The C-terminal CobW domain of human zinc-regulated GTPase metalloprotein activator 1B posed a problem of mixed chemistry. At this site, nonpolar side chains on the strands lay among acidic and basic ones, with a loop histidine and a helix tryptophan nearby. A binder had to cover the greasy surface without stranding charges away from water.

Target sequence: IVTITFEVPGNAKEEHLNMFIQNLLWEKNVRNKDNHCMEVIRLKGLVSIKDKSQQVIVQGVHELYDLEETPVSWKDDTERTNRLVLLGRNLDKDILKQLFIATV

Starting minibinder, 79 residues: SNEERRIIEEFHDDFVDILLRSARRYGVEGVELFAKFSREQQVELLMRAYARAARGTSIEQFLRMLRDEILEANRRLNQ

Binding was never measured; every structure and outcome here was computed by structure prediction.

Binder helix 1 initially ran across target Ile41, Arg42, Val61 and His62. Helices 3 and 4 met target Leu64, and the loop between them reached target Trp26 and Glu27. Each round was compared with the working design, the best variant up to that point.

## Round 1

Val16Arg/Gly56Arg/Ile59Phe scored level with the start and was not kept. Loop residue Arg56 gained contact with target Trp26 and a salt bridge to Glu27, while Phe59 in helix 4 lost target Tyr65 and a backbone hydrogen bond to Asp66. Binder position 16 made no lasting contact either way. The pose shifted, and gains may have offset losses.

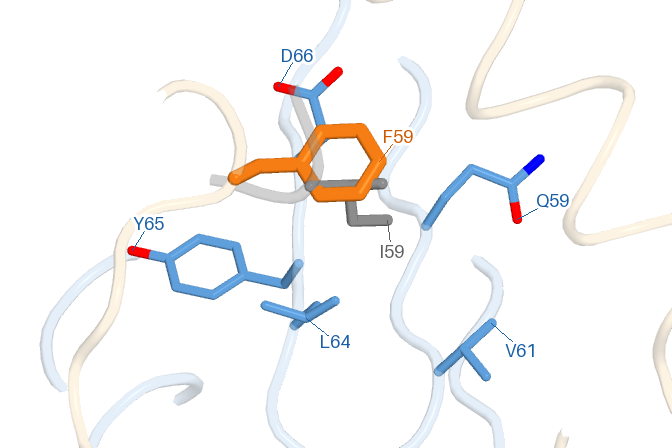
Ile59Phe, with the old side chain in gray, the new in orange, and target residues including Leu64, Tyr65 and Asp66 in blue. In every panel, a dashed line is a polar contact in that particular model; the text follows the consensus of the predictions, so the two can differ.

## Round 2

Arg55Trp was predicted to bind far better and became the working design. This loop residue gave up its salt bridge to target Glu27 but hydrogen-bonded to the backbone of Trp26. The binder also moved, bringing its Phe11 onto target Leu87 and its Asp14 into a salt bridge with target Lys44. The gain may have owed as much to the new pose as to tryptophan itself.

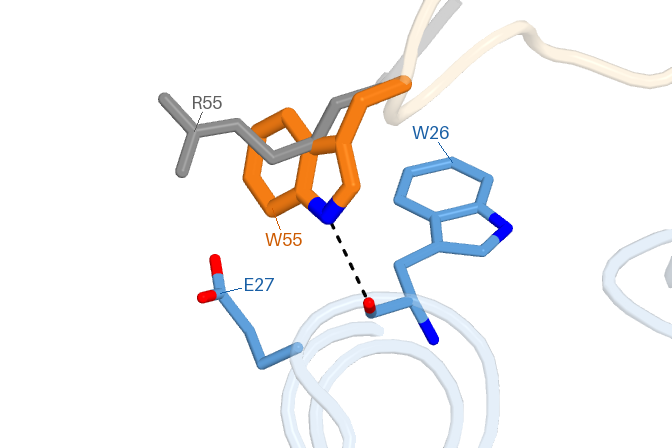
Arg55Trp beside target Trp26 and Glu27, with the old binder laid onto the new pose.

## Round 3

Gly56Ile made no appreciable difference to the prediction and was dropped. Isoleucine rested against target Trp26, which glycine had only grazed, but binder Trp55 lost its hydrogen bond there, possibly cancelling any benefit.

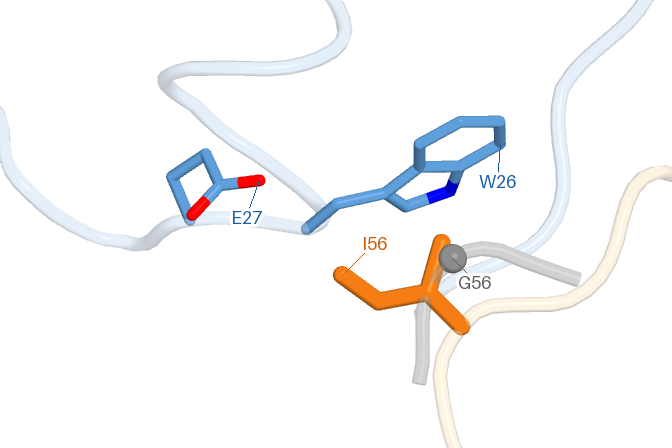
Gly56Ile beside target Trp26 and Glu27.

## Round 4

Asp17Tyr was computed to be strongly unfavorable. The helix 1 aspartate had only brushed target Gln59, whereas tyrosine hydrogen-bonded to target Glu68. However, binder Phe11, Asp14 and Phe15 lost target Leu87, Lys44 and His62, respectively. Accommodating the large ring probably disturbed more valuable contacts.

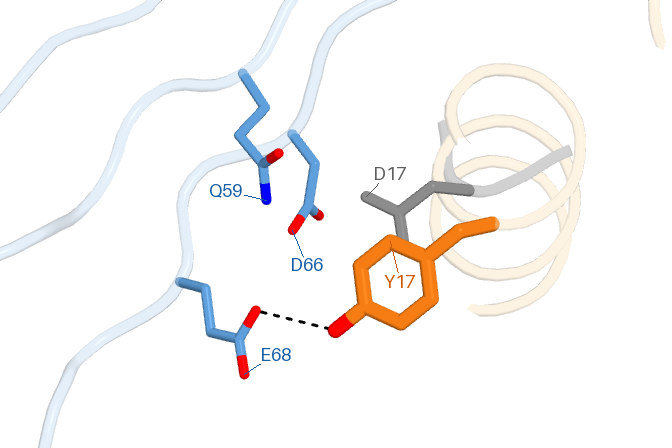
Asp17Tyr near target Gln59, Asp66 and Glu68, with the old binder superposed on the new pose.

## Round 5

Ile18Leu/Tyr50Phe/Thr57Val scored above the working design and was carried forward. In helix 1, residue 18 moved from target Gln59, Tyr65 and Asp66 to Leu64, a natural partner for leucine. Phe50 in helix 3 stayed against target His62 and Leu64 without tyrosine's hydrogen bond, and loop residue 57 remained peripheral. Binder Ile59 also reached Leu64, suggesting better nonpolar coverage there, although no single change could be credited.

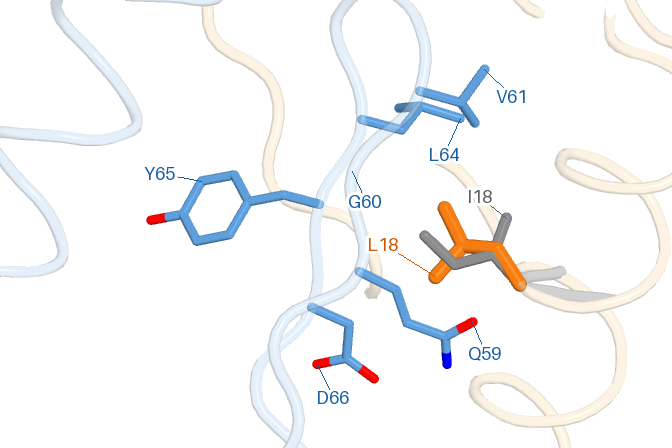
Ile18Leu among target Gln59, Val61, Leu64, Tyr65 and Asp66.

## Round 6

Arg21Tyr/Ser22His/Ile59Lys scored far below the working design. The binder could no longer be placed reliably, so its new contacts were unknown. In helix 1, Arg21 had paired with target Glu68 and Ser22 had hydrogen-bonded to Asp66, while binder Ile59 had covered target Leu64. Replacing both polar partners and putting a charge beside a nonpolar patch could each have contributed.

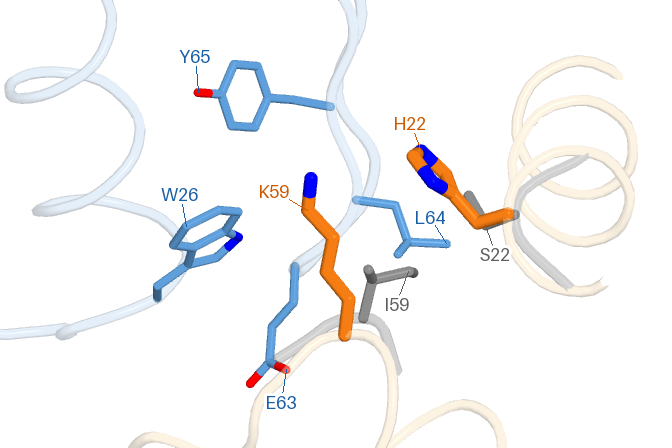
Ile59Lys and Ser22His with target Trp26, Glu63, Leu64 and Tyr65, the old binder overlaid on the new pose.

## Round 7

Trp55Arg/Gly56Arg/Asp68Glu was computed to be favorable and was adopted. Unlike in the starting design, Arg55 now hydrogen-bonded to the backbone of target Trp26, so that bond did not require tryptophan. Arg56 lay against Trp26 and paired with target Glu27, while binder residue 68 in helix 4 stayed out of contact. Arginine suits an aromatic ring beside an acid, but the three effects were not separated.

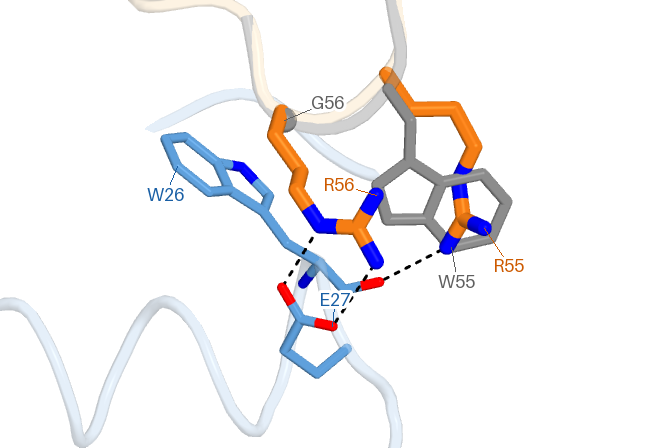
Trp55Arg and Gly56Arg beside target Trp26 and Glu27.

## Round 8

With Glu3Lys, predicted binding was essentially unchanged, and glutamate stayed. Near the start of helix 1, a like-charge approach to target Glu39 became a salt bridge. Water may have screened these charges too well for the reversal to matter.

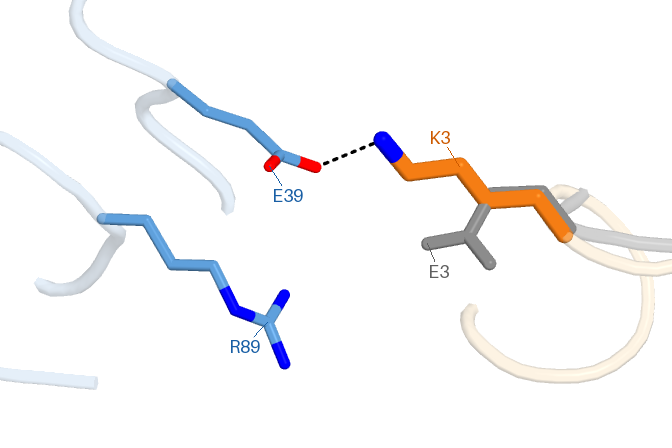
Glu3Lys near target Glu39 and Arg89.

## Round 9

Phe11Leu/Phe15Leu/Leu18Ile was predicted to bind worse. On helix 1, residue 11 lost target Arg42 and Leu87, residue 15 lost His62 and Leu64, and residue 18 also left Leu64. Binder Asp14 parted from target Lys44. The leucines probably could not span the surface the rings had covered, though the change at 18 may have shared the blame.

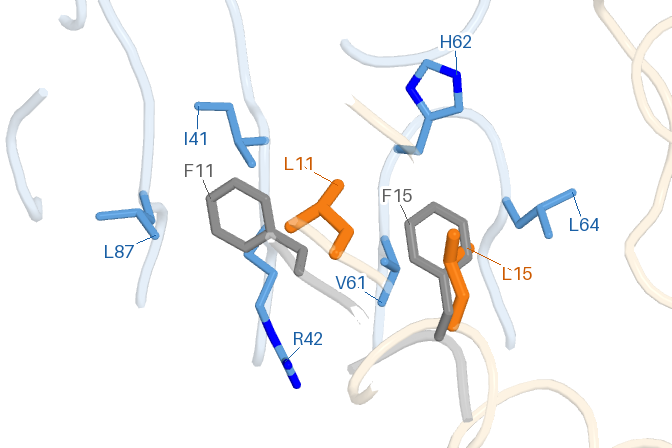
Phe11Leu and Phe15Leu with target Ile41, Arg42, Val61, His62, Leu64 and Leu87.

## Round 10

Glu4Leu/Phe50Trp/Ile59Leu scored below the working design. All three positions kept their packing partners, although residue 4 lost its hydrogen bond to target His62. Binder Ser22 and Arg25 lost hydrogen bonds to target Asp66 and the Leu67 backbone, despite a new salt bridge from Arg25 to target Glu68. Altered shapes around target Leu64 may have nudged helix 1.

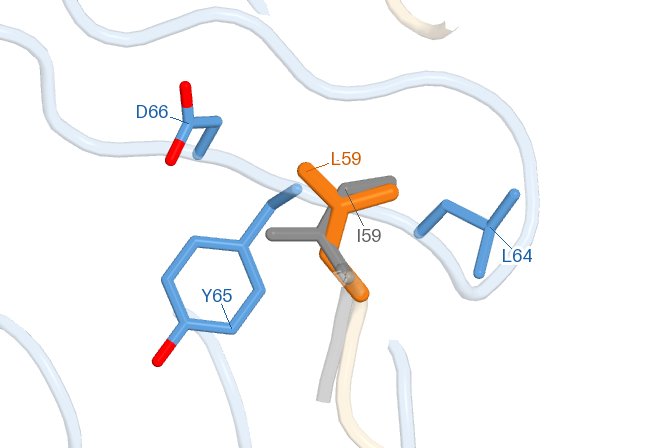
Ile59Leu beside target Leu64, Tyr65 and Asp66.

## Round 11

Arg56Thr was computed to be neutral and was not retained. Threonine touched target Trp26 and Glu63 but made no salt bridge to Glu27, suggesting that this bridge contributed little.

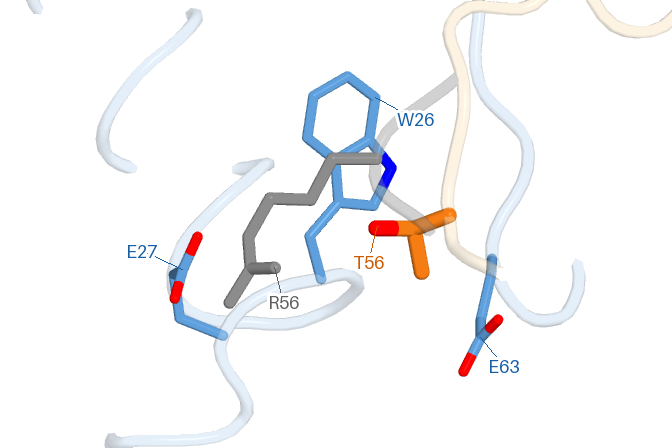
Arg56Thr near target Trp26, Glu27 and Glu63.

## Round 12

Phe15Ile/Leu18Gly/Arg55Tyr was predicted to bind far worse. Binder residues 15 and 18 both left target Leu64, residue 55 lost its bond to Trp26, and the pose shifted. Glycine offers no side chain for packing and tends to destabilize helices, which may have compounded the damage. New salt bridges to target Glu39 and Arg89 did not compensate.

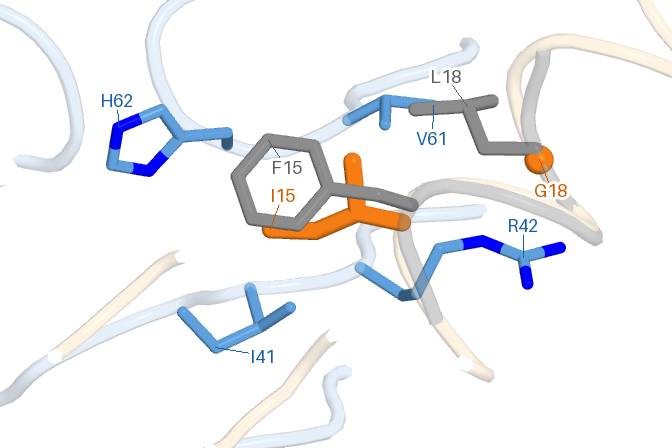
Phe15Ile and Leu18Gly near target Ile41, Arg42, Val61 and His62, with the old binder laid onto the new pose.

## Round 13

Arg55Val was computed to be unfavorable. Valine, short and lacking a side-chain donor, made no stable contact. Binder Arg56 took over the hydrogen bond to the backbone of target Trp26 but gave up Glu27, so the loop may have been held less securely overall.

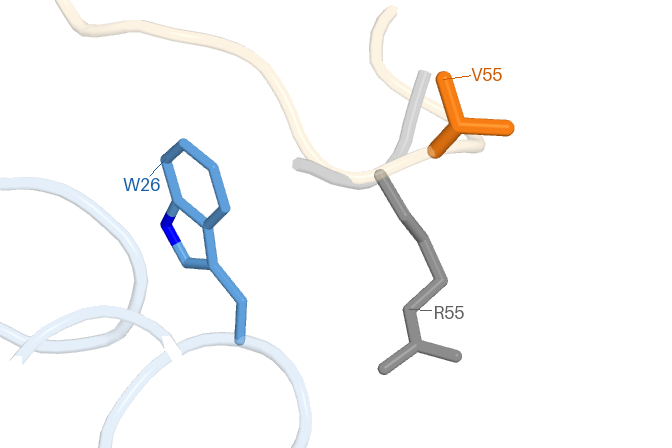
Arg55Val beside target Trp26.

## Round 14

Glu4Leu scored slightly above the working design and replaced it. Leucine, early in helix 1, still lay against target His62 but could not hydrogen-bond to it. No new contact explained the small gain. The result pointed to the changes at 50 and 59 as the likelier trouble in round 10.

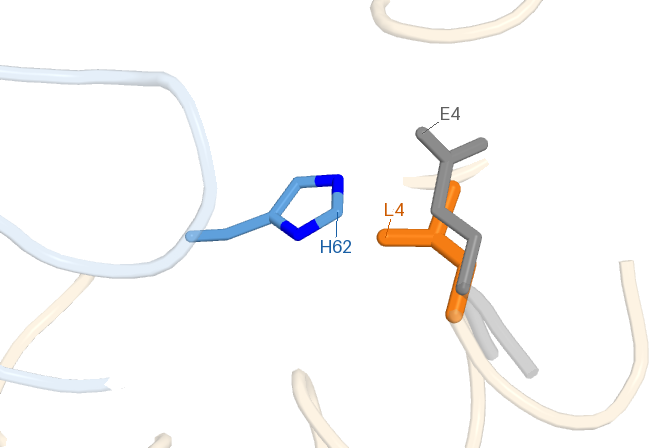
Glu4Leu beside target His62.

## Round 15

Arg56Lys scored about the same as the working design, which kept arginine. Lysine, also long and positive, reproduced the contact with target Trp26 and the salt bridge to Glu27. Binder Phe11 slipped off target Val61 at no evident cost.

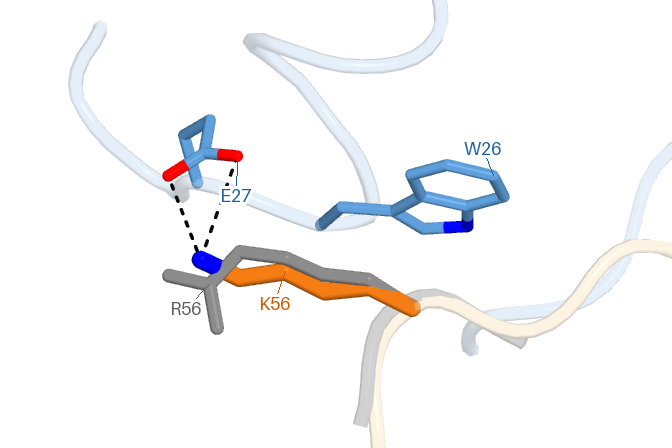
Arg56Lys beside target Trp26 and Glu27.

## Round 16

Arg56Gly/Ser58Thr/Arg64Glu left predicted binding much as it was and was set aside. Glycine lost target Glu27 and nearly all contact with Trp26, but binder Arg55 settled against that ring, perhaps filling in. Loop residue 58 only skimmed Trp26, and residue 64 in helix 4 stayed off the interface. Arg56 again appeared dispensable, leaving the source of the round 7 gain uncertain.

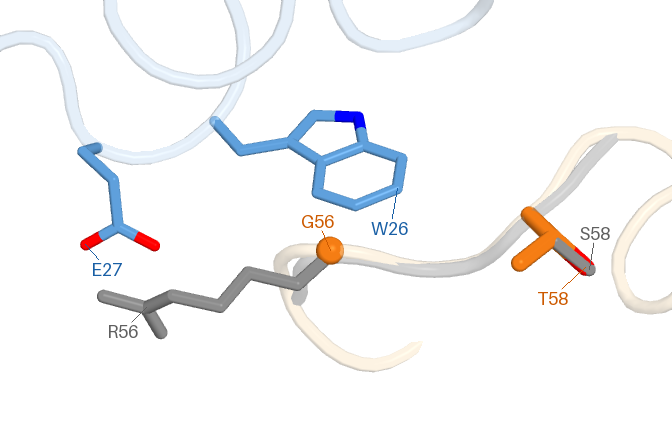
Arg56Gly and Ser58Thr near target Trp26 and Glu27.

## Round 17

Phe15Val was predicted to bind slightly worse. The ring had spanned target Val61, His62 and Leu64, whereas valine reached only Val61. Binder Phe11 and Asp14 also lost some packing. A large side chain seemed useful here, although the modest penalty suggested it was not essential.

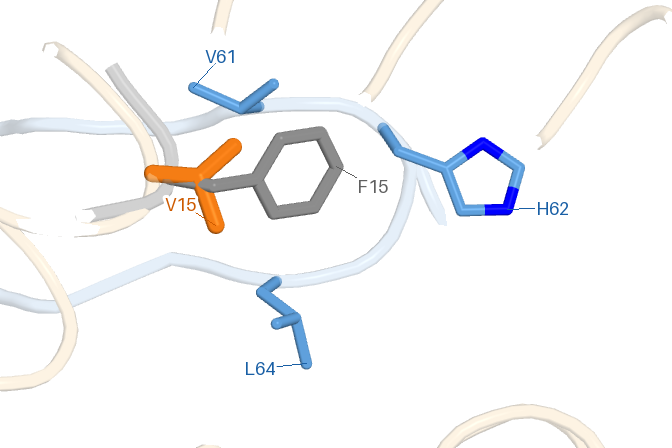
Phe15Val with target Val61, His62 and Leu64.

## Round 18

Leu4Gln/Arg21Lys/Arg56Ile scored below the working design. Gln4 hydrogen-bonded to target His62, Ile56 exchanged target Glu27 for Glu63, and Lys21 failed to keep the salt bridge to target Glu68. Binder Phe11 and Asp14 lost packing against target Arg42. Since position 56 had tolerated other residues, the changes at 21 and 4 were the more plausible causes.

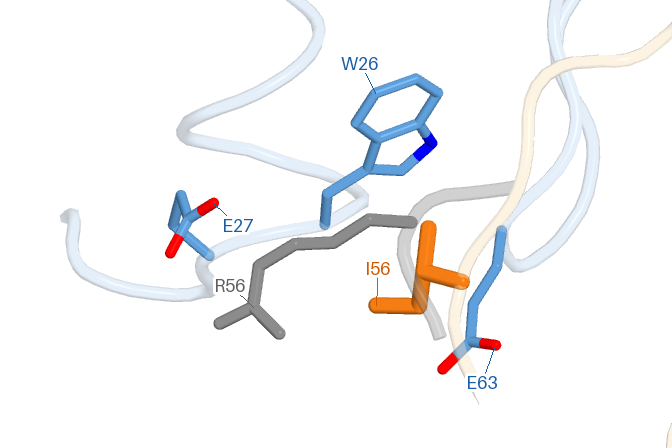
Arg56Ile near target Trp26, Glu27 and Glu63.

## Round 19

Glu3Pro/Phe50Tyr/Arg55Lys was computed to be neither favorable nor unfavorable and was not adopted. Pro3 shed both a repulsion from target Glu39 and a salt bridge to Arg89, and Tyr50 kept target His62 and Leu64. Lys55 disengaged, and binder Arg56 took over the bond to the backbone of target Trp26. Unlike in round 13, it also held on to Glu27, which may explain the milder result.

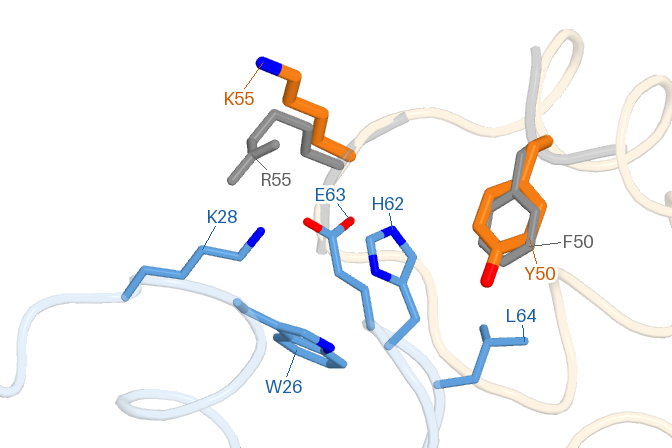
Phe50Tyr and Arg55Lys with target Trp26, Lys28, His62, Glu63 and Leu64.

## The resulting design

The best design came from round 14 and was predicted to bind far better than the start, with a confidently modelled interface. Its net changes were Glu4Leu/Ile18Leu/Tyr50Phe/Gly56Arg/Thr57Val/Asp68Glu.

Final sequence: SNELRRIIEEFHDDFVDLLLRSARRYGVEGVELFAKFSREQQVELLMRAFARAARRVSIEQFLRMLREEILEANRRLNQ

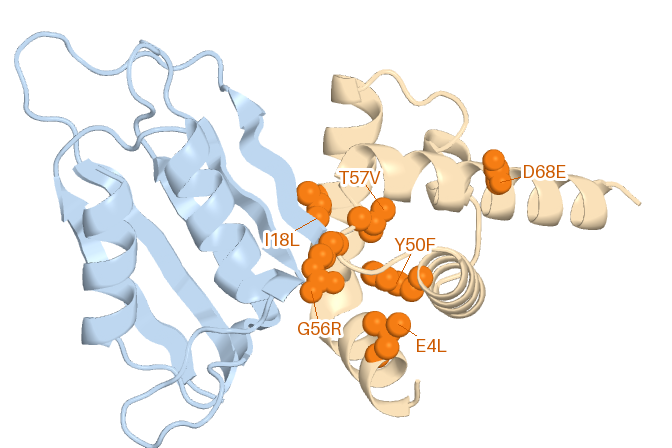
The final complex, with the target in pale blue, the binder in pale orange and the side chains that differ from the start as orange spheres.

The predictions favored a broad nonpolar center. Binder Phe11 covered target Ile41, Arg42, Val61 and Leu87, while binder Phe15, Leu18, Phe50, Ile59 and Phe62 surrounded target Leu64. Leucine at binder position 4 had a small edge over glutamate against target His62.

Around that center, the favored designs supplied matching polar groups: Asp14 for target Arg42 and Lys44, Arg21 for target Glu68, and Ser22, Arg25 and Tyr26 for target Asp66. None of these was tested alone. The loop fared best with a hydrogen bond to the backbone of target Trp26, which arginine or tryptophan at 55 could provide, while binder positions 3 and 56 tolerated varied chemistry.

The predictions disfavored tyrosine at binder position 17, valine at 55 and, mildly, valine at 15. They also went against combinations that shrank the nonpolar face of helix 1, replaced Arg21, or paired Trp50 with Leu59. An extra salt bridge or hydrogen bond at the rim was not worth disturbing the center.